Researcher: An arginine on a loop of the target meets two tyrosines and an aspartate of our starting nanobody. The target is the UPF0301 protein AMK74_04885 from Nitrospirota.

Target sequence: MNNIDIGNLTNTFLIAVPGLRDPSFARSVVLICDHSKDGAFGLVINRLLLSSFIPLSSSFDIKECKIDIPVYYGGPVKPEQGYVLFASRHDYYPSIKIHDNLILTTAKEILTDISIGKGPEKFLFILGFSGWAPGQLERELMEDSWLIAPSDNRIIFDTPVNERWTATADLIGVDLKRVICRRGSV

Starting nanobody: EVQLVESGGGTVQPGGSLRLSCEVSGTSFTPLDMGWDRQAPGKQRELVATIYQDGYKDYADSVKGRFAISRDKDKNTVYLEMNNLKPEDTAVYYCDVNYYDLSTYKLRRSWGQGTQVTVSS

In silico complex, binder last:
């Protein structure tokens, strides 16, 4: 029997298999930020919604700076809720440490700091999140909807958004073009 | 609000070709996946083809090898190249889009009014 702890997938990627049809998750990579017996919390990292965040620019009176802050789709839950996922070894904000050098915050002060050049160099600004009820993620894994890969900060922050799905599969030696997906009917 | 305008339908003989276009327009939205459904007279609507945000394409078995979907992300336009058309391809073809509504921050899906394709000898 394998020793993978499917009850705690914090700091892993879920890779949507090619046959996953859910509009919220089709062709997605999800970073699991927290997973326990009480459920799971994750953020999609490869779906770009906006190339710039106009409301943020207006809020911080940075119109003359013309700072482009890309906006990502994190998932369907609480779509107005913002998150900043960033690389840092220090918690400068109220935050959750997902792993060494990978931090998640909802503190708005980080956006102010980013706008004036004092924020983290590597970050994603994300709206909404992915939630799983107790036992739900485990059931979806048994239904073969997801592949599991270790997280990798280079994929999160340095890999082009449209390449992240295949890049995560490459971490585990999977060619997604060759994955055979079971369909209910053909 | 998002609007979809299909074009390119018409009447062709068996073995002929058509190219459908669908222009998606509106304010405060981001298109994600785009595709085509069809509905023949007296039949249920069926999925024909989908192109996802990352460029992956999926087809119904009945059209594989004959139809090709593509998109122009800069123009929010999706195309369906239909080759080697058969009488059973006769249907109203509907363009569809999954999109993120920036005013509500929710995923939405919309369809166009449809364009008729008729394949007859």

Modeller: That is Arg27, numbering each chain sequentially rather than by an antibody scheme. Every structure and binding outcome here is computed, with nothing measured. The binder's CDR2 gathers around Arg27, CDR1 reaches the target loop around Leu49, and CDR3 covers a largely nonpolar surface including Pro23, Leu50, Tyr73 and Leu127.

Researcher: Binder Tyr105 in CDR3 rests against target Pro79, Glu80 and Leu127. What does Tyr105→Trp do?

Modeller: It underperforms the starting design in silico, so the start remains our incumbent, the best so far. The candidate has no reliable placement on the target. The larger ring may fit poorly in these surroundings.

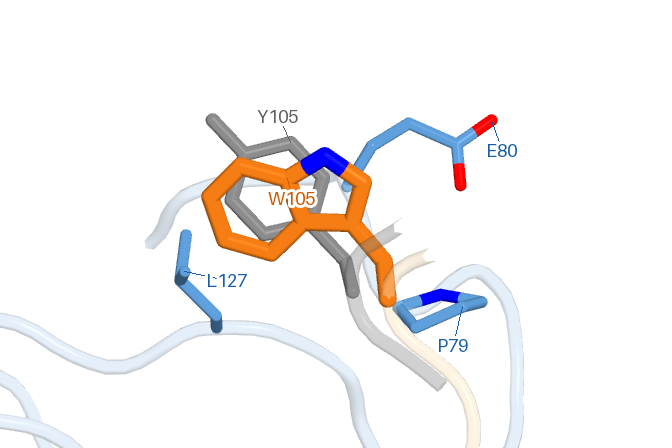
Tyr105→Trp beside target Pro79, Glu80 and Leu127, with the old side chain gray, the new one orange and target residues blue. Dashes in these pictures mark polar contacts in a single prediction; the text counts only contacts that most of the models share.

Researcher: Binder Asp54 in CDR2 forms a salt bridge with target Arg27. How about Asp54→Leu?

Modeller: Predicted affinity is lower, and the binding geometry becomes uncertain. Leucine is similar in size but uncharged, so losing the charge pair is the likely cost.

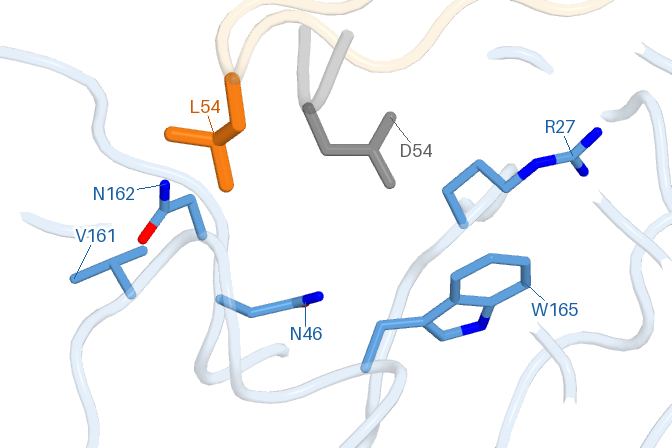
Asp54→Leu near target Arg27, Asn162 and Trp165.

Researcher: And Tyr100→Phe, where the binder's CDR3 touches target Leu49 and Tyr73?

Modeller: The calculation disfavors it, and no dependable complex emerges. Only the hydroxyl is removed, which suggests that it matters, although the contacts show no hydrogen bond to explain why.

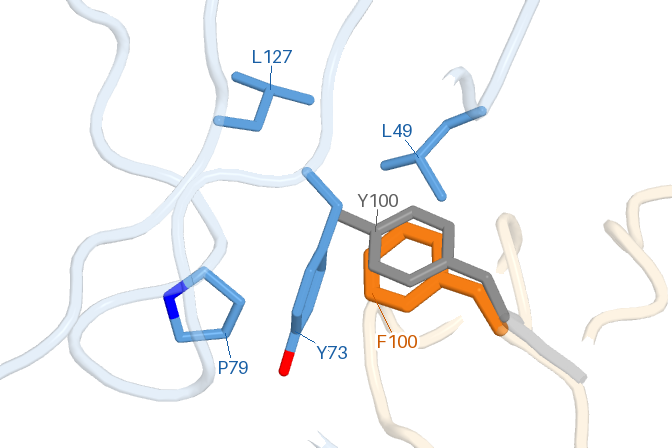
Tyr100→Phe laid onto the incumbent's pose, near target Leu49 and Tyr73.

Researcher: Next door, binder Tyr99 has no consistent contact with the target. What happens with Tyr99→Trp?

Modeller: This candidate outperforms the start in silico and becomes the incumbent. Trp99 makes no consistent contact either, while binder Leu32 loses its packing against target Arg47 and binder Tyr100 loses target Tyr73. The contacts don't explain the gain.

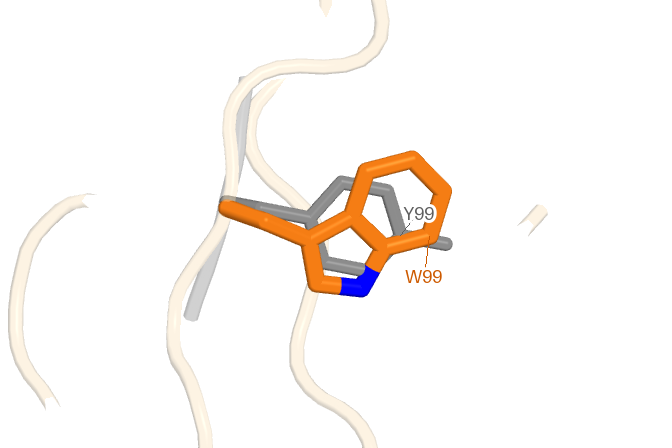
Tyr99→Trp, with no target residue close enough to draw.

Researcher: With Trp99 in place, binder Tyr105 still meets target Pro79, Glu80 and Leu127. How does Tyr105→Trp fare here?

Modeller: Predicted affinity is much lower, and the nanobody cannot be placed with confidence. Extra bulk again seems hard to accommodate.

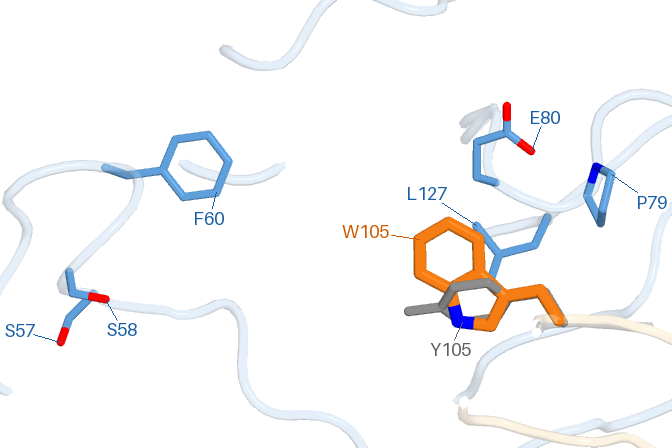
Tyr105→Trp among target Phe60, Pro79, Glu80 and Leu127.

Researcher: Binder Tyr56 in CDR2 lies against target Arg27. What about Tyr56→Glu?

Modeller: It underperforms the incumbent in silico. Glu56 still touches Arg27 but forms no salt bridge. A flat ring probably supports the arginine better than a flexible acid does, despite the opposite charges.

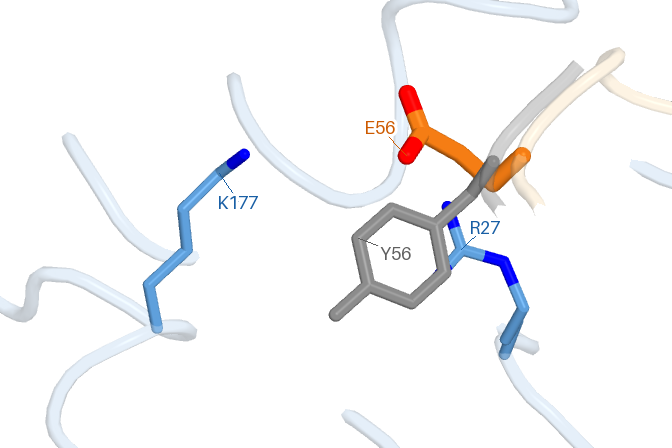
Tyr56→Glu with target Arg27 and Lys177.

Researcher: Binder Asp54 now touches target Asn162 as well as pairing with Arg27. What does Asp54→Ser give?

Modeller: The calculation strongly disfavors it, leaving no trustworthy pose. Serine is polar but, like leucine, neutral. Together the two swaps suggest that the negative charge is what counts.

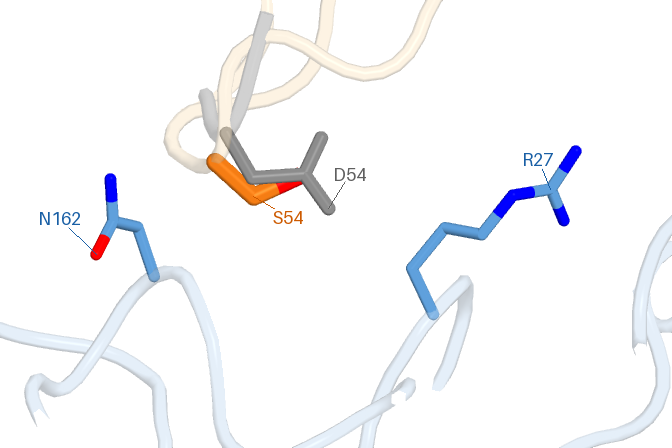
Asp54→Ser beside target Arg27 and Asn162.

Researcher: Back at the binder ring facing target Pro79, Glu80 and Leu127, what about Tyr105→Asn?

Modeller: Predicted affinity is lower, with the interface unresolved. A short amide probably cannot cover the proline and leucine as a ring does, so going smaller is no help either.

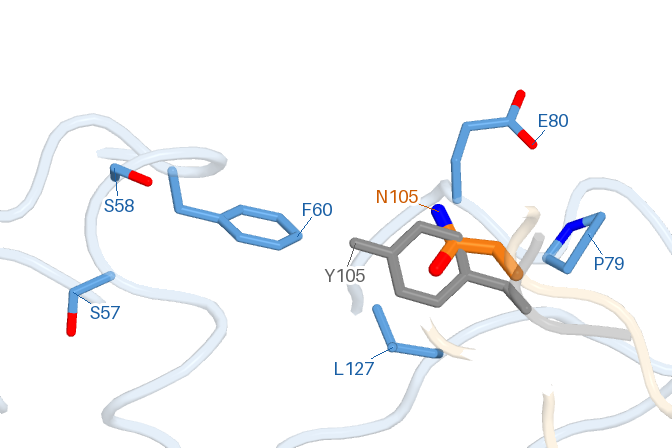
Tyr105→Asn near target Pro79, Glu80 and Leu127.

Researcher: One candidate combines Leu32→Ala, Asp54→Leu, Tyr56→Ile and Tyr105→Arg. In CDR1, binder Leu32 only grazes target Arg47 and Leu48. Binder Asp54 and Tyr56 hold target Arg27, and binder Tyr105 covers the Pro79 patch. How does it do?

Modeller: It underperforms by a wide margin in silico and has no convincing placement. Removing a salt bridge and two aromatic rings is plausibly costly, but no single swap can take the blame.

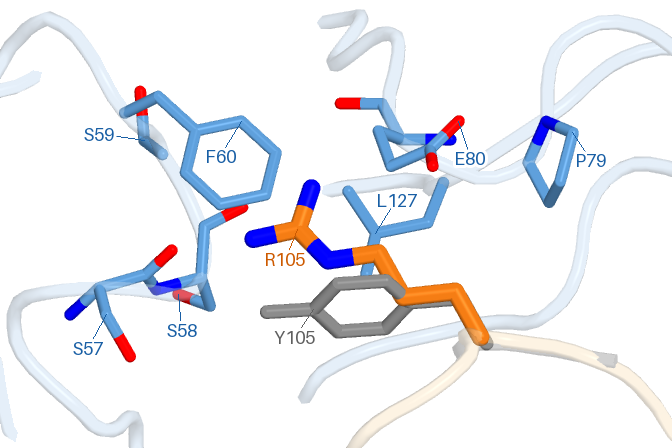
Tyr105→Arg laid onto the incumbent's pose, near target Pro79, Glu80 and Leu127.

Researcher: Binder Thr30 in CDR1 hydrogen-bonds to the backbone of target Leu49. What follows from Thr30→Pro?

Modeller: The swap is disfavored by the calculation. Pro30 makes no lasting contact. Binder Phe29 picks up target Leu50, while binder Leu102 loses it and binder Tyr105 loses target Leu127. Proline cannot donate a hydrogen bond and restricts the backbone, which may shift how the loops sit.

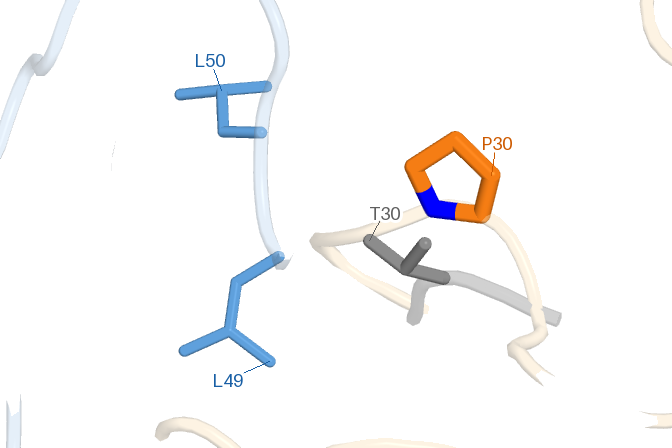
Thr30→Pro beside target Leu49 and Leu50.

Researcher: Binder Tyr100 leans on target Leu49 in the incumbent. And Tyr100→Leu?

Modeller: Predicted affinity is far lower, and no reliable pose remains. Since phenylalanine also falls short, hydrophobicity alone seems insufficient here. The whole phenol group may matter.

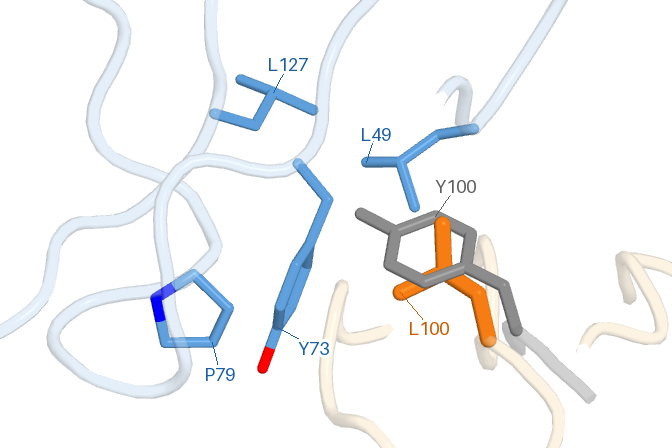
Tyr100→Leu near target Leu49, Tyr73, Pro79 and Leu127.

Researcher: Binder Asn98 in CDR3 has no regular partner on the target. What does Asn98→Val do?

Modeller: It outperforms the incumbent by a wide margin in silico, so Val98 is carried forward with Trp99. Valine now sits against target Pro23. A small nonpolar side chain likely suits that ring better than an amide, which is costly to withdraw from water.

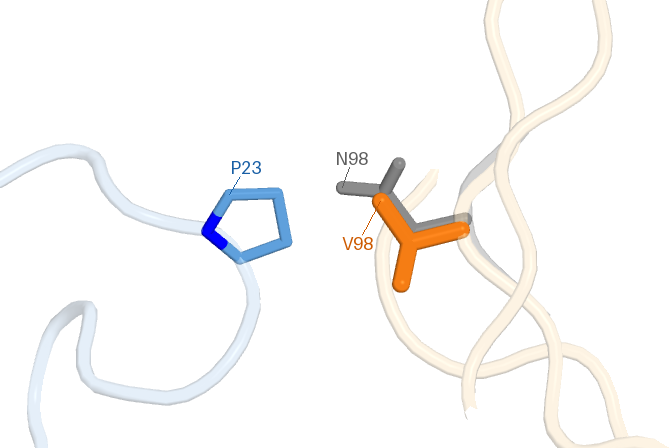
Asn98→Val with target Pro23.

Researcher: In this incumbent, binder Tyr105 contacts target Leu56 along with Pro79, Glu80 and Leu127. What about Tyr105→Trp on this background?

Modeller: Predicted affinity is lower, so the incumbent stays. Trp105 keeps Pro79 and Leu127 and reaches target Phe53, but gives up Leu56 and Glu80. The bigger ring apparently settles differently, in an unfavorable trade.

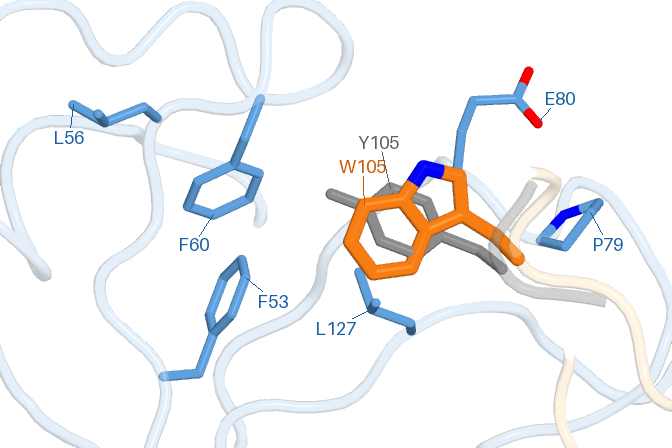
Tyr105→Trp among target Phe53, Leu56, Pro79, Glu80 and Leu127.

Researcher: Consider Leu32→Ser, Tyr56→Glu, Tyr100→Phe and Leu102→Glu together. Binder Leu32 and Tyr100 touch target Leu49, binder Tyr56 touches Arg27, and binder Leu102 in CDR3 touches Leu50. What is the prediction?

Modeller: The calculation heavily disfavors the set, and its pose is uncertain. Two of these swaps are disfavored singly on earlier backgrounds, and the others put polar groups where target leucines had nonpolar partners. Any of them could contribute.

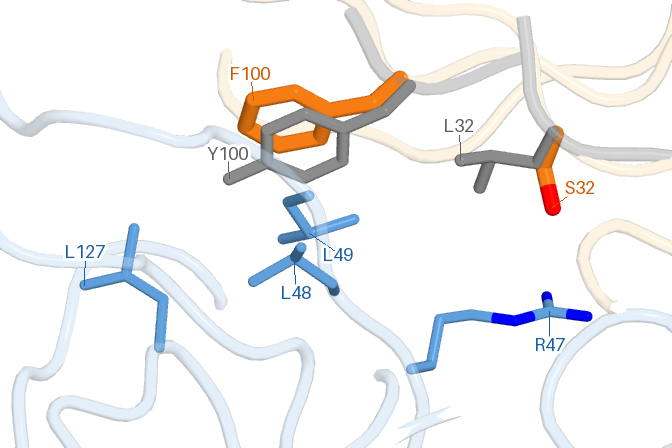
Tyr100→Phe and Leu32→Ser laid onto the incumbent's pose, near target Arg47, Leu48, Leu49 and Leu127.

Researcher: Another candidate has Pro31→Val, Asp58→Gln, Leu102→Trp and Tyr105→Trp. Binder Pro31 in CDR1 has no stable contact, and binder Asp58 in CDR2 forms a salt bridge with target Arg21. Binder Leu102 meets target Leu50, and binder Tyr105 meets Leu56, Pro79, Glu80 and Leu127. How does it compare?

Modeller: Predicted affinity is higher, and all four swaps enter the incumbent. Trp102 spans target Leu49, Leu50 and Leu127, while Trp105 lies on Pro79, Glu80 and Leu127. Val31 has no stable contact, and Gln58 loses the salt bridge, merely brushing target Pro18. Elsewhere, binder Gln53 gains packing against target Leu48, binder Tyr100 regains Tyr73, and binder Lys106 loses Pro79.

Broader coverage of the leucines is a plausible reason, but no swap is isolated. Trp105 is disfavored whenever it comes alone, so it may suit its new neighbors or simply be a cost that the others outweigh.

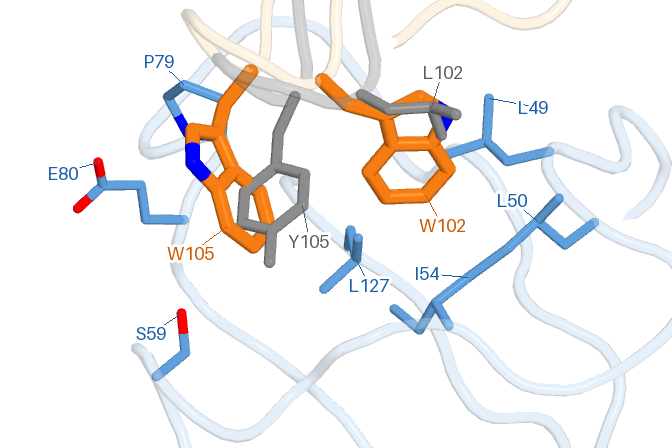
Tyr105→Trp and Leu102→Trp with target Leu49, Leu50, Pro79, Glu80 and Leu127.

Researcher: Binder Asp33 in CDR1 now makes a salt bridge with target Arg47. What does Asp33→Asn do?

Modeller: It underperforms badly in silico, with no dependable binding geometry. Asparagine keeps nearly the same shape without the charge, which points to the salt bridge as the important feature.

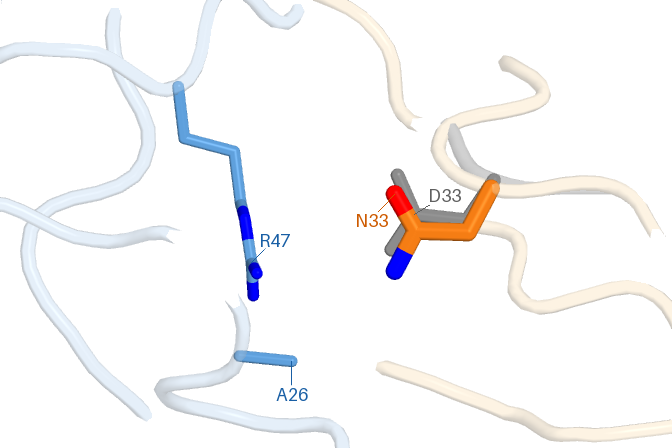
Asp33→Asn beside target Ala26 and Arg47.

Researcher: Which design is best overall?

Modeller: The one carrying Pro31→Val, Asp58→Gln, Asn98→Val, Tyr99→Trp, Leu102→Trp and Tyr105→Trp. Its predicted affinity is much higher than that of the start, and its interface is modelled with confidence.

Final nanobody: EVQLVESGGGTVQPGGSLRLSCEVSGTSFTVLDMGWDRQAPGKQRELVATIYQDGYKQYADSVKGRFAISRDKDKNTVYLEMNNLKPEDTAVYYCDVVWYDWSTWKLRRSWGQGTQVTVSS

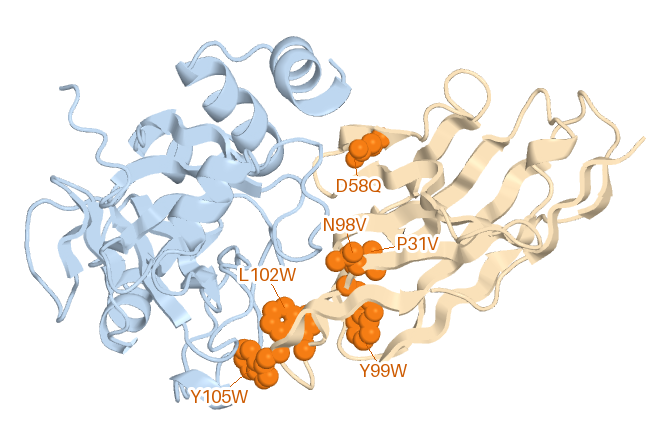
The whole final complex, with the target pale blue, the binder pale orange and side chains that differ from the start as orange spheres.

Researcher: So what does this target want from a binder?

Modeller: The predictions favor acids facing two target arginines, with binder Asp33 at Arg47 and binder Asp54 at Arg27, where the rings of binder Tyr52 and Tyr56 also lie. Binder Thr30 and Gln53 hydrogen-bond to the target backbone at Leu49 and Leu48.

In CDR3 they favor nonpolar and aromatic coverage: Val98 on target Pro23, Tyr100 on Leu49 and Tyr73, and a ring at 105 over Pro79 and Leu127. Trp102 and Trp105 are supported only as part of a combination, while Trp99 helps without a clear contact.

They argue against neutralizing either of those acids, putting proline at binder position 30 or glutamate at 56, replacing Tyr100 with a purely hydrophobic residue, and shrinking or enlarging Tyr105 on its own.